User: What is the target, and where does the antibody sit on it?

Advisor: It is a helix-turn-helix transcriptional regulator from Arcobacteraceae, possibly just one domain. The site combines a helical face with neighbouring strands and loops.

User: The target sequence is: MSNINNTQKLLRANQVAKYLGIGLSTVWLYAKQGKITPIKLSHRVTAFYLDEINKKFGIDEVEKSLNGGAL
The starting Fv, numbered sequentially along each chain, is: VH: EVQLVQSGGGLVKPGGSLRLSCAASGITISDDSMSWVRQAPGKGLEWVSVIHKDGDIDYADSVKGRFTISRDNSKNTLYLQMNSLRAEDTAVYYCARAEDIGGVITELDYWGQGTLVTVSS VL: DIQMTQSPSSLSASVGDRVTITCRASQSSDYPLNWYQQKPGKAPKLLIYAASQLQSGVPSRFSGSGSETEFTLTISSLHPDDFATYYCQQGYEDGEITFGQGTKVEIK

Structure prediction before any mutation:
């Protein structure tokens, strides 16, 4: 348990694609290039930290509040 | 340069066993995900098994319980132990290195030369 | 339980023709789609990864596109060296790796 419990969310690759307005293949390309960090949660389950995505793409707090709704 | 050199194929009767080998150079098998893919004569490619770099293993339903993927890191060699062989297991078997992104297997970027396994009475 | 269906299963074309091969998945996947070329008696060779990215050493006449359930491999101008069978392949969230049934390209 860490301070990320407050509002940190995990996104699956298709949610990242929707959130950033990019293709799903581009999400995996960015992961391959190290531009975003894939996290293996368990066997066959990989996700991405929303906070990392916001930071690396310069997305402010307003965009974080929209993560449940869509891009 | 990456090379995957395969051996261990041959003719075997139904119910028999074979072990296929895939010796790697230019990569370290313990650091990579590795896969077996087969191709029956005149047919397409069929995935068989993968061993992930973290040691997780997946099998196609058609081979579960009969085939075992493993590796020997000291020999930099991937293995496929095939038991209870059936006529439908007749195929050319390829080993391949799999790109692994956060535990997701994506593309198979290096392939061995293939090894024929024939299961026939 | 994803099935990958390629269209056509085979085709004949002339040198210089534009060739298009379609791969359709029975359902969407979170995982990238790849294309492989296989010549008779040889191992498959990775051609395109992540739907549209050209593997190193692959000629620029090859291109890939598509998303979700429908993907396309295009050869803009067919060369004699492109006489081969082409496979699409995708990972799947349950750990399965699935190939299309293949498309054989024959040069007339």
């Amino acid at each position: 348990m860490s301070n990320i419990n407050n509002t940190q969310k995990l996104l699956r690759a298709n949610q990242v694609a929707k959130y950033l307005g990019i293709g799903l293949s581009t999400v995996w390309l960015y992961a391959k290039q190290g531009k975003i960090t894939p996290i293996k949660l368990s066997h066959r389950v990989t996700a991405f930290y929303l906070d990392e995505i916001n930071k690396k793409f310069g997305i402010d707090e307003v965009e974080k509040s929209l993560n449940g709704g869509a891009l | 340069e990456v090379q995957l050199v395969q051996s261990g194929g041959g003719l075997v009767k139904p119910g028999g066993s074979l072990r296929l080998s895939c010796a790697a150079s230019g990569i370290t098998i313990s650091d990579d995900s590795m896969s077996w893919v087969r191709q029956a004569p005149g047919k397409g490619l069929e995935w068989v098994s993968v061993i992930h770099k973290d040691g997780d293993i997946d099998y196609a339903d058609s081979v579960k319980g009969r085939f075992t993927i493993s590796r020997d890191n000291s020999k930099n060699t991937l293995y496929l132990q095939m038991n209870s062989l059936r006529a439908e297991d007749t195929a050319v078997y390829y080993c391949a290195r799999a790109e692994d992104i956060g535990g997701v297997i994506t593309e198979l970027d290096y392939w061995g030369q293939g090894t024929l396994v024939t299961v026939s009475s | 339980d994803i099935q990958m269906t390629q269209s056509p299963s085979s085709l004949s074309a002339s040198v210089g023709d534009r060739v298009t091969i379609t791969c359709r998945a029975s359902q969407s996947s979170d995982y990238p789609l790849n294309w492989y070329q296989q010549k008779p008696g040889k191992a498959p060779k990775l051609l395109i990864y992540a739907a549209s990215q050209l593997q190193s050493g692959v000629p620029s006449r090859f291109s890939g596109s598509g998303s979700e359930t429908e993907f396309t491999l295009t050869i803009s101008s067919l060369h004699p060296d492109d006489f081969a069978t082409y496979y699409c392949q995708q990972g799947y969230e349950d750990g399965e790796i699935t190939f299309g049934q293949g498309t054989k390209v024959e040069i007339k």
What holds them together?

Advisor: All structures and binding effects here are computed, not measured. VH D54, D56 and D58 meet target K40, H43 and R44, while VH I101, VH V104 and VL P32 gather around target W28.

User: VL D94 makes a backbone hydrogen bond to target R44. Would skipping VL D94->L mean missing a better binder?

Advisor: No, predicted binding is about the same, so the starting design stays. Leucine rests against R44, and VL D30 loses its salt bridge to target R12. Position 94 seems not to need a charge.

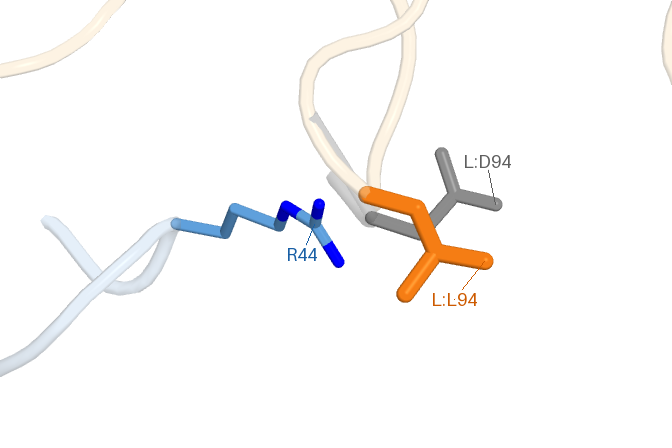
VL D94->L beside target R44, with the old side chain gray, the new one orange and target residues blue. Only one of the repeated predictions is pictured each time, with dashes for its possible hydrogen bonds; the text follows the consensus of the predictions, so the two can differ.

User: VH D100 has no steady target contact. Is binding preserved, improved or reduced following VH D100->E?

Advisor: Improved, in the prediction, making this the best design so far. Glutamate just reaches target K40, and the backbone bonding to target T46 shifts from VH G102 to I101 and G103. The longer acid may suit the nearby lysine and help reseat CDR-H3.

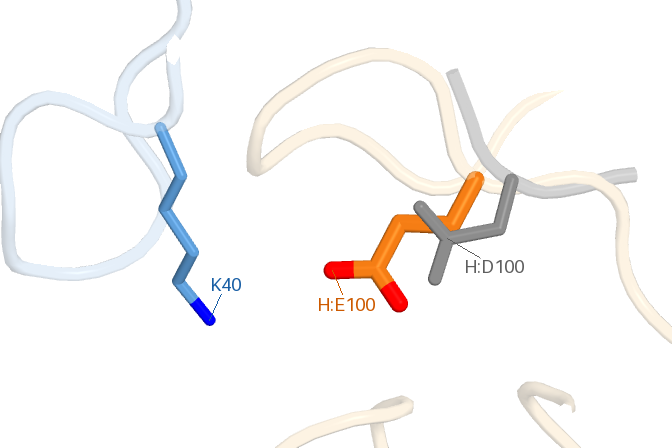
VH D100->E with target K40.

User: VL D30 lies against target N14 and has a backbone bond to W28; VL D94 grazes target R44. Is VL D30->S/D94->E better, worse or the same?

Advisor: Worse, as modelled. Serine keeps the W28 bond and adds one to N14's backbone, while glutamate makes a backbone bond to R44. These contacts don't explain the decline, and neither swap can be blamed individually.

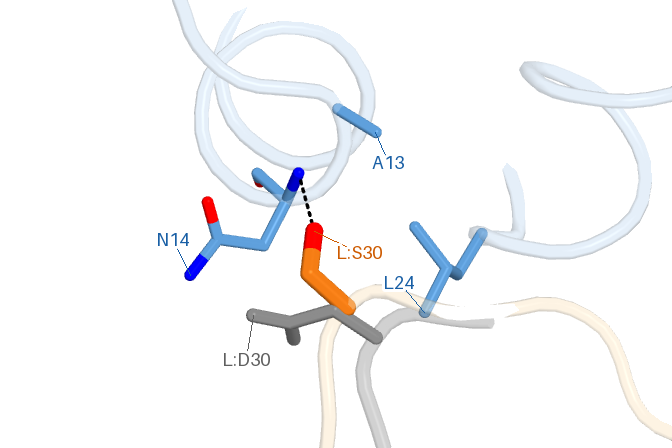
VL D30->S with target A13, N14 and L24.

User: VH G102 lightly brushes target P38, I39, K40 and T46. What is the effect of VH G102->D?

Advisor: Strongly negative for predicted binding. No reliable bound arrangement emerges. The loop runs close to the target's strands here, probably leaving no room for a side chain.

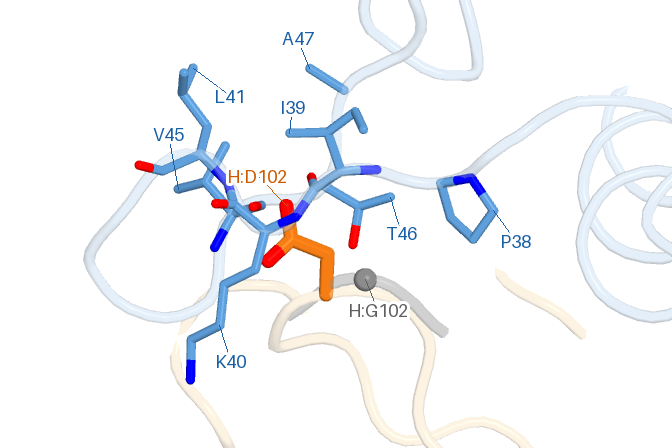
VH G102->D laid onto the earlier design's pose, with target P38, I39, K40, V45 and T46.

User: Would skipping VH G102->Y, at that same glycine, mean missing a better binder?

Advisor: No, expected binding falls sharply, again without a trustworthy pose. Since an acid and an aromatic both fare badly, glycine's small size or backbone flexibility is probably what matters.

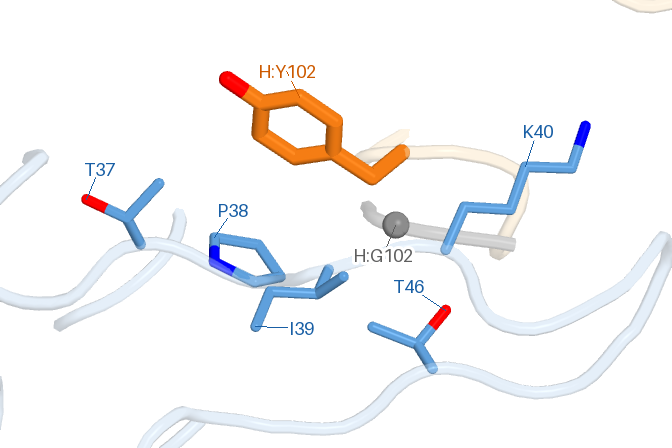
VH G102->Y with target P38, I39, K40 and T46.

User: VL P32 sits against target W28. Is binding preserved, improved or reduced following VL P32->I?

Advisor: Reduced, the prediction says. Isoleucine still touches W28, but VH I101, G103 and V104 lose their backbone bonds to target T46, with G102 taking over. Proline's compact, rigid ring may help the loops fit together around the tryptophan.

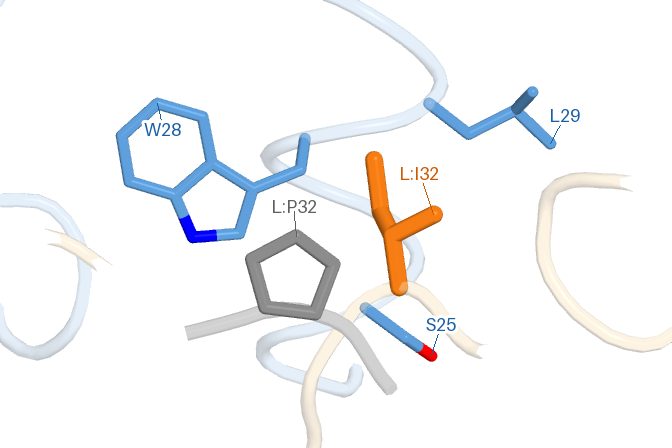
VL P32->I with target S25, W28 and L29.

User: Framework residue VL Y49 leans on target K32. How does VL Y49->Q compare with the best design so far?

Advisor: It is predicted to bind worse. Glutamine hydrogen-bonds to K32, but that apparently cannot replace a broad ring lying along the lysine's hydrocarbon stem.

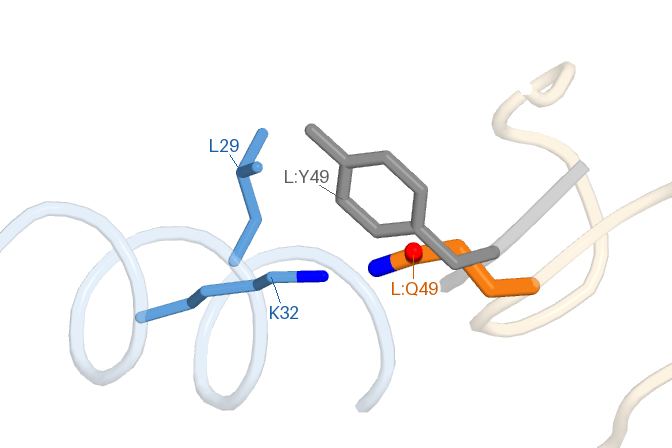
VL Y49->Q with target L29 and K32.

User: VL E93 forms a salt bridge with target R12. What is the effect of VL E93->D?

Advisor: Negative, as computed. The bridge survives, but VH V104 loses its backbone bond to target T46. A shorter acid may reach R12 only by shifting the surrounding loops.

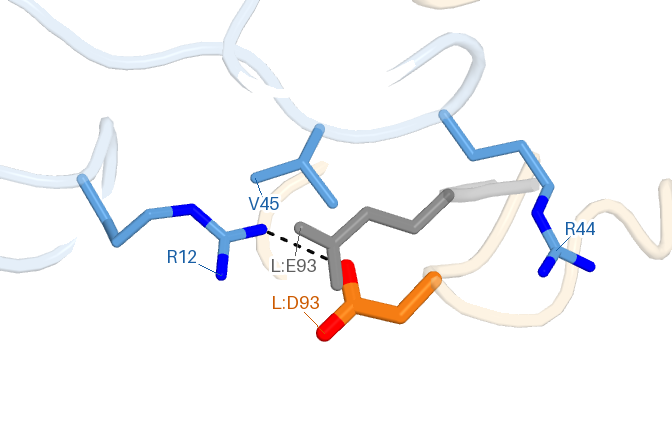
VL E93->D with target R12, R44 and V45.

User: VH H52 grazes target K40 and R44, and VL E93 pairs with target R12. Would skipping VH H52->Y/VL E93->Y mean missing a better binder?

Advisor: No, predicted binding declines. VH Y52 settles against target H43, while VL Y93 finds no lasting contact. Losing the R12 bridge is a plausible cost, though either swap could contribute.

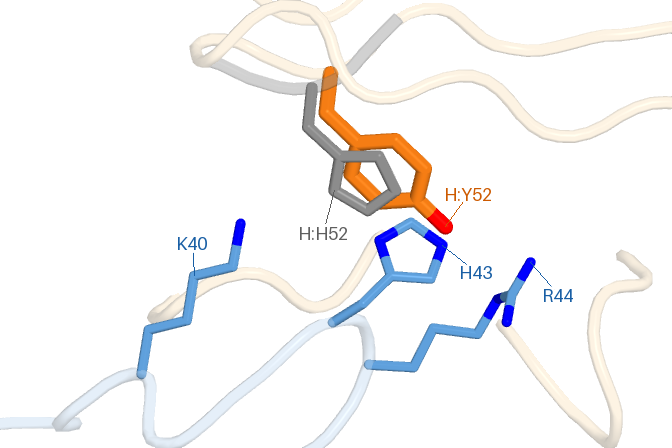
VH H52->Y with target K40, H43 and R44.

User: VH G103 has a backbone bond to target T46. Is binding preserved, improved or reduced following VH G103->T?

Advisor: Preserved, in the model, and the best design so far stays. Threonine keeps that bond, adds another to T46, and touches target K40, H43, R44 and V45. However, VH I101 and V104 lose their T46 bonds, perhaps cancelling the gain.

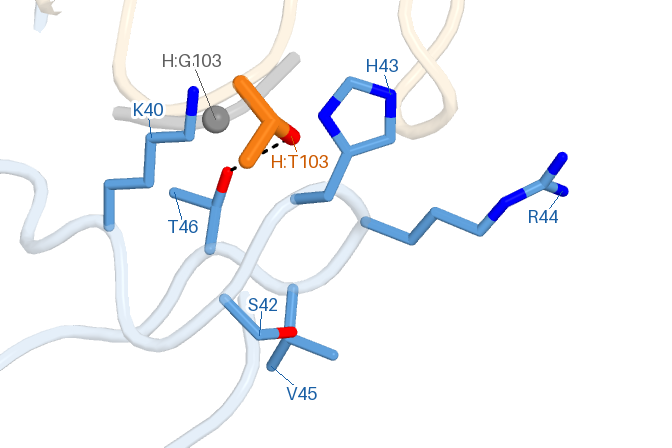
VH G103->T with target K40, H43, R44, V45 and T46.

User: VL Y31 only skims target R12, L24 and W28. Is VL Y31->K better, worse or the same?

Advisor: Better by prediction, so it joins VH E100 in the best design so far. Lysine lands near R12, a like charge, so its own contacts don't explain the gain. VL D94 regains its backbone bond to target R44, suggesting that removing the ring may let the neighbouring loop settle.

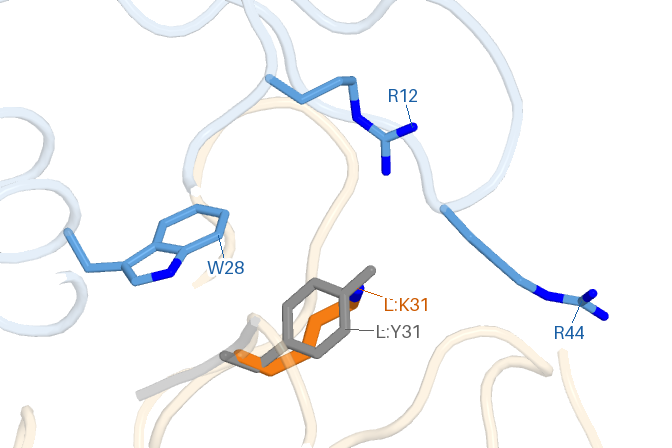
VL Y31->K with target R12, W28 and R44.

User: VH G103 still has its backbone bond to target T46. What is the effect of VH G103->A?

Advisor: Negative for modelled binding. Alanine keeps the bond and touches target K40, R44 and V45. As with threonine, VH I101 and V104 lose their T46 bonds, but alanine has no hydroxyl to compensate, which may explain the difference. VL D30's bridge to target R12 also disappears.

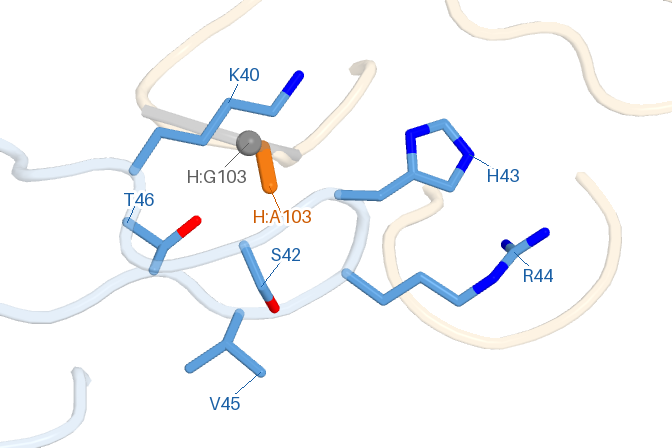
VH G103->A with target K40, R44, V45 and T46.

User: VH H52 now brushes target K40 and H43. Would skipping VH H52->F mean missing a better binder?

Advisor: No, binding is expected to weaken. Phenylalanine presses against H43, but VH D56 loses its K40 salt bridge and VH D58 its H43 hydrogen bond. A larger ring seems to disturb this polar network, which also fits the earlier tyrosine candidate.

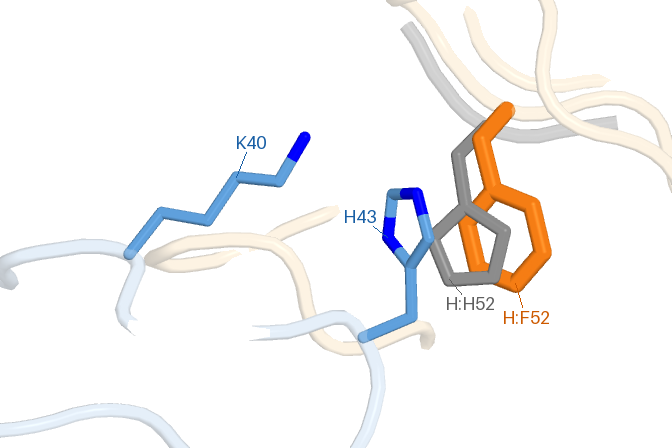
VH H52->F with target K40 and H43.

User: VL D30 pairs with target R12 and has a backbone bond to W28; VL A50 grazes target S25. Is binding preserved, improved or reduced following VL D30->N/A50->V?

Advisor: Reduced, as predicted. Asparagine keeps the W28 bond and engages target N14 but gives up the salt bridge. Valine touches target S25, W28 and L29. Lost charge or crowding against the helix could be responsible; this pair cannot separate them.

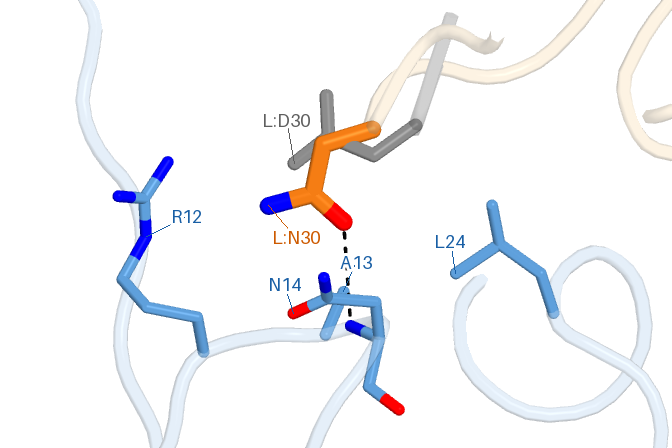
VL D30->N with target R12, A13, N14 and L24.

User: VH I101 lies against target W28, K32 and P38, VH V104 touches W28, and both have backbone bonds to target T46. Is VH I101->L/V104->A better, worse or the same?

Advisor: Better, in the prediction, and it becomes the best design so far. Leucine keeps isoleucine's packing partners and adds target A31, while alanine still touches W28. Both positions lose their T46 bonds. Snugger hydrophobic packing may outweigh that, though the credit belongs to the pair.

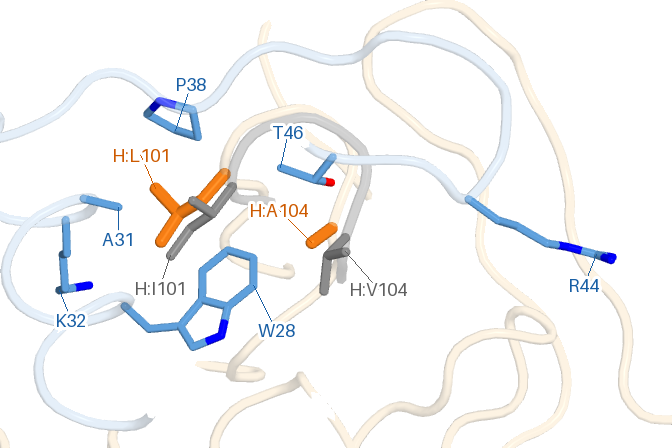
VH I101->L/V104->A with target W28, A31, K32, P38, R44 and T46.

User: VH D58 hydrogen-bonds to target H43 and pairs with R44; VH L101 covers target W28, A31, K32 and P38. What is the effect of VH D58->L/L101->P?

Advisor: Strongly negative for predicted binding, with no dependable pose. One swap removes a charge partner, while the other shortens a hydrophobic anchor and constrains the backbone. Either could be the cause.

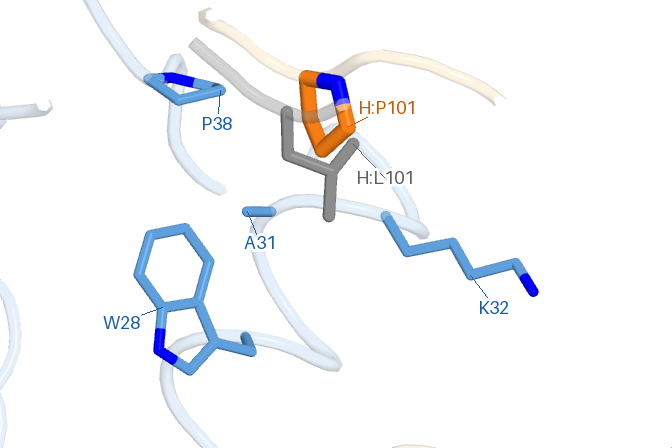
VH L101->P with target W28, A31, K32 and P38.

User: Which design is best overall?

Advisor: The one carrying VH D100->E/I101->L/V104->A and VL Y31->K. It is predicted to bind far better than the start, with a confidently modelled interface.
Its sequence is: VH: EVQLVQSGGGLVKPGGSLRLSCAASGITISDDSMSWVRQAPGKGLEWVSVIHKDGDIDYADSVKGRFTISRDNSKNTLYLQMNSLRAEDTAVYYCARAEELGGAITELDYWGQGTLVTVSS VL: DIQMTQSPSSLSASVGDRVTITCRASQSSDKPLNWYQQKPGKAPKLLIYAASQLQSGVPSRFSGSGSETEFTLTISSLHPDDFATYYCQQGYEDGEITFGQGTKVEIK

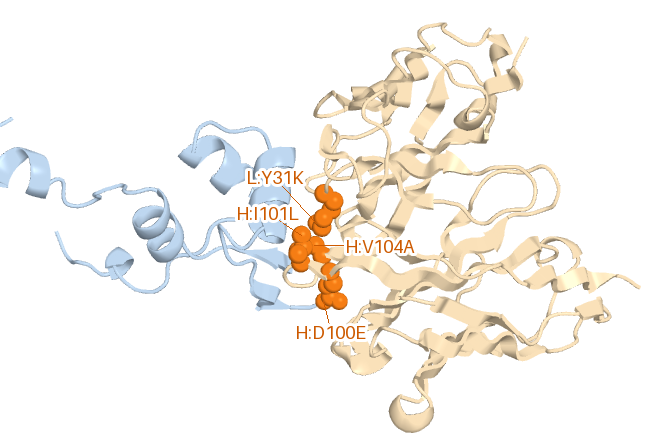
The final complex, with the target pale blue, the binder pale orange and side chains that differ from the start as orange spheres.

User: What does this target want from a binder?

Advisor: The predictions favor a hydrophobic core bordered by acids. Target W28, A31, K32 and P38 take leucine at VH 101, with VH A104, VL P32 and VL K31 also against W28. Target K32 suits both the ring of VL Y49 and the charge of VH E107. VH D54, D56 and D58 serve target K40, H43 and R44, and VL D30 pairs with target R12. Glutamate is preferred to aspartate at VH 100 and VL 93.

Above all, the predictions favor keeping glycine at VH 102, whose backbone bonds to target T46. They disfavor larger rings at VH 52, alanine at VH 103, isoleucine at VL 32 and glutamine at VL 49. Extra contacts seem to help little when they displace the bonds already around them.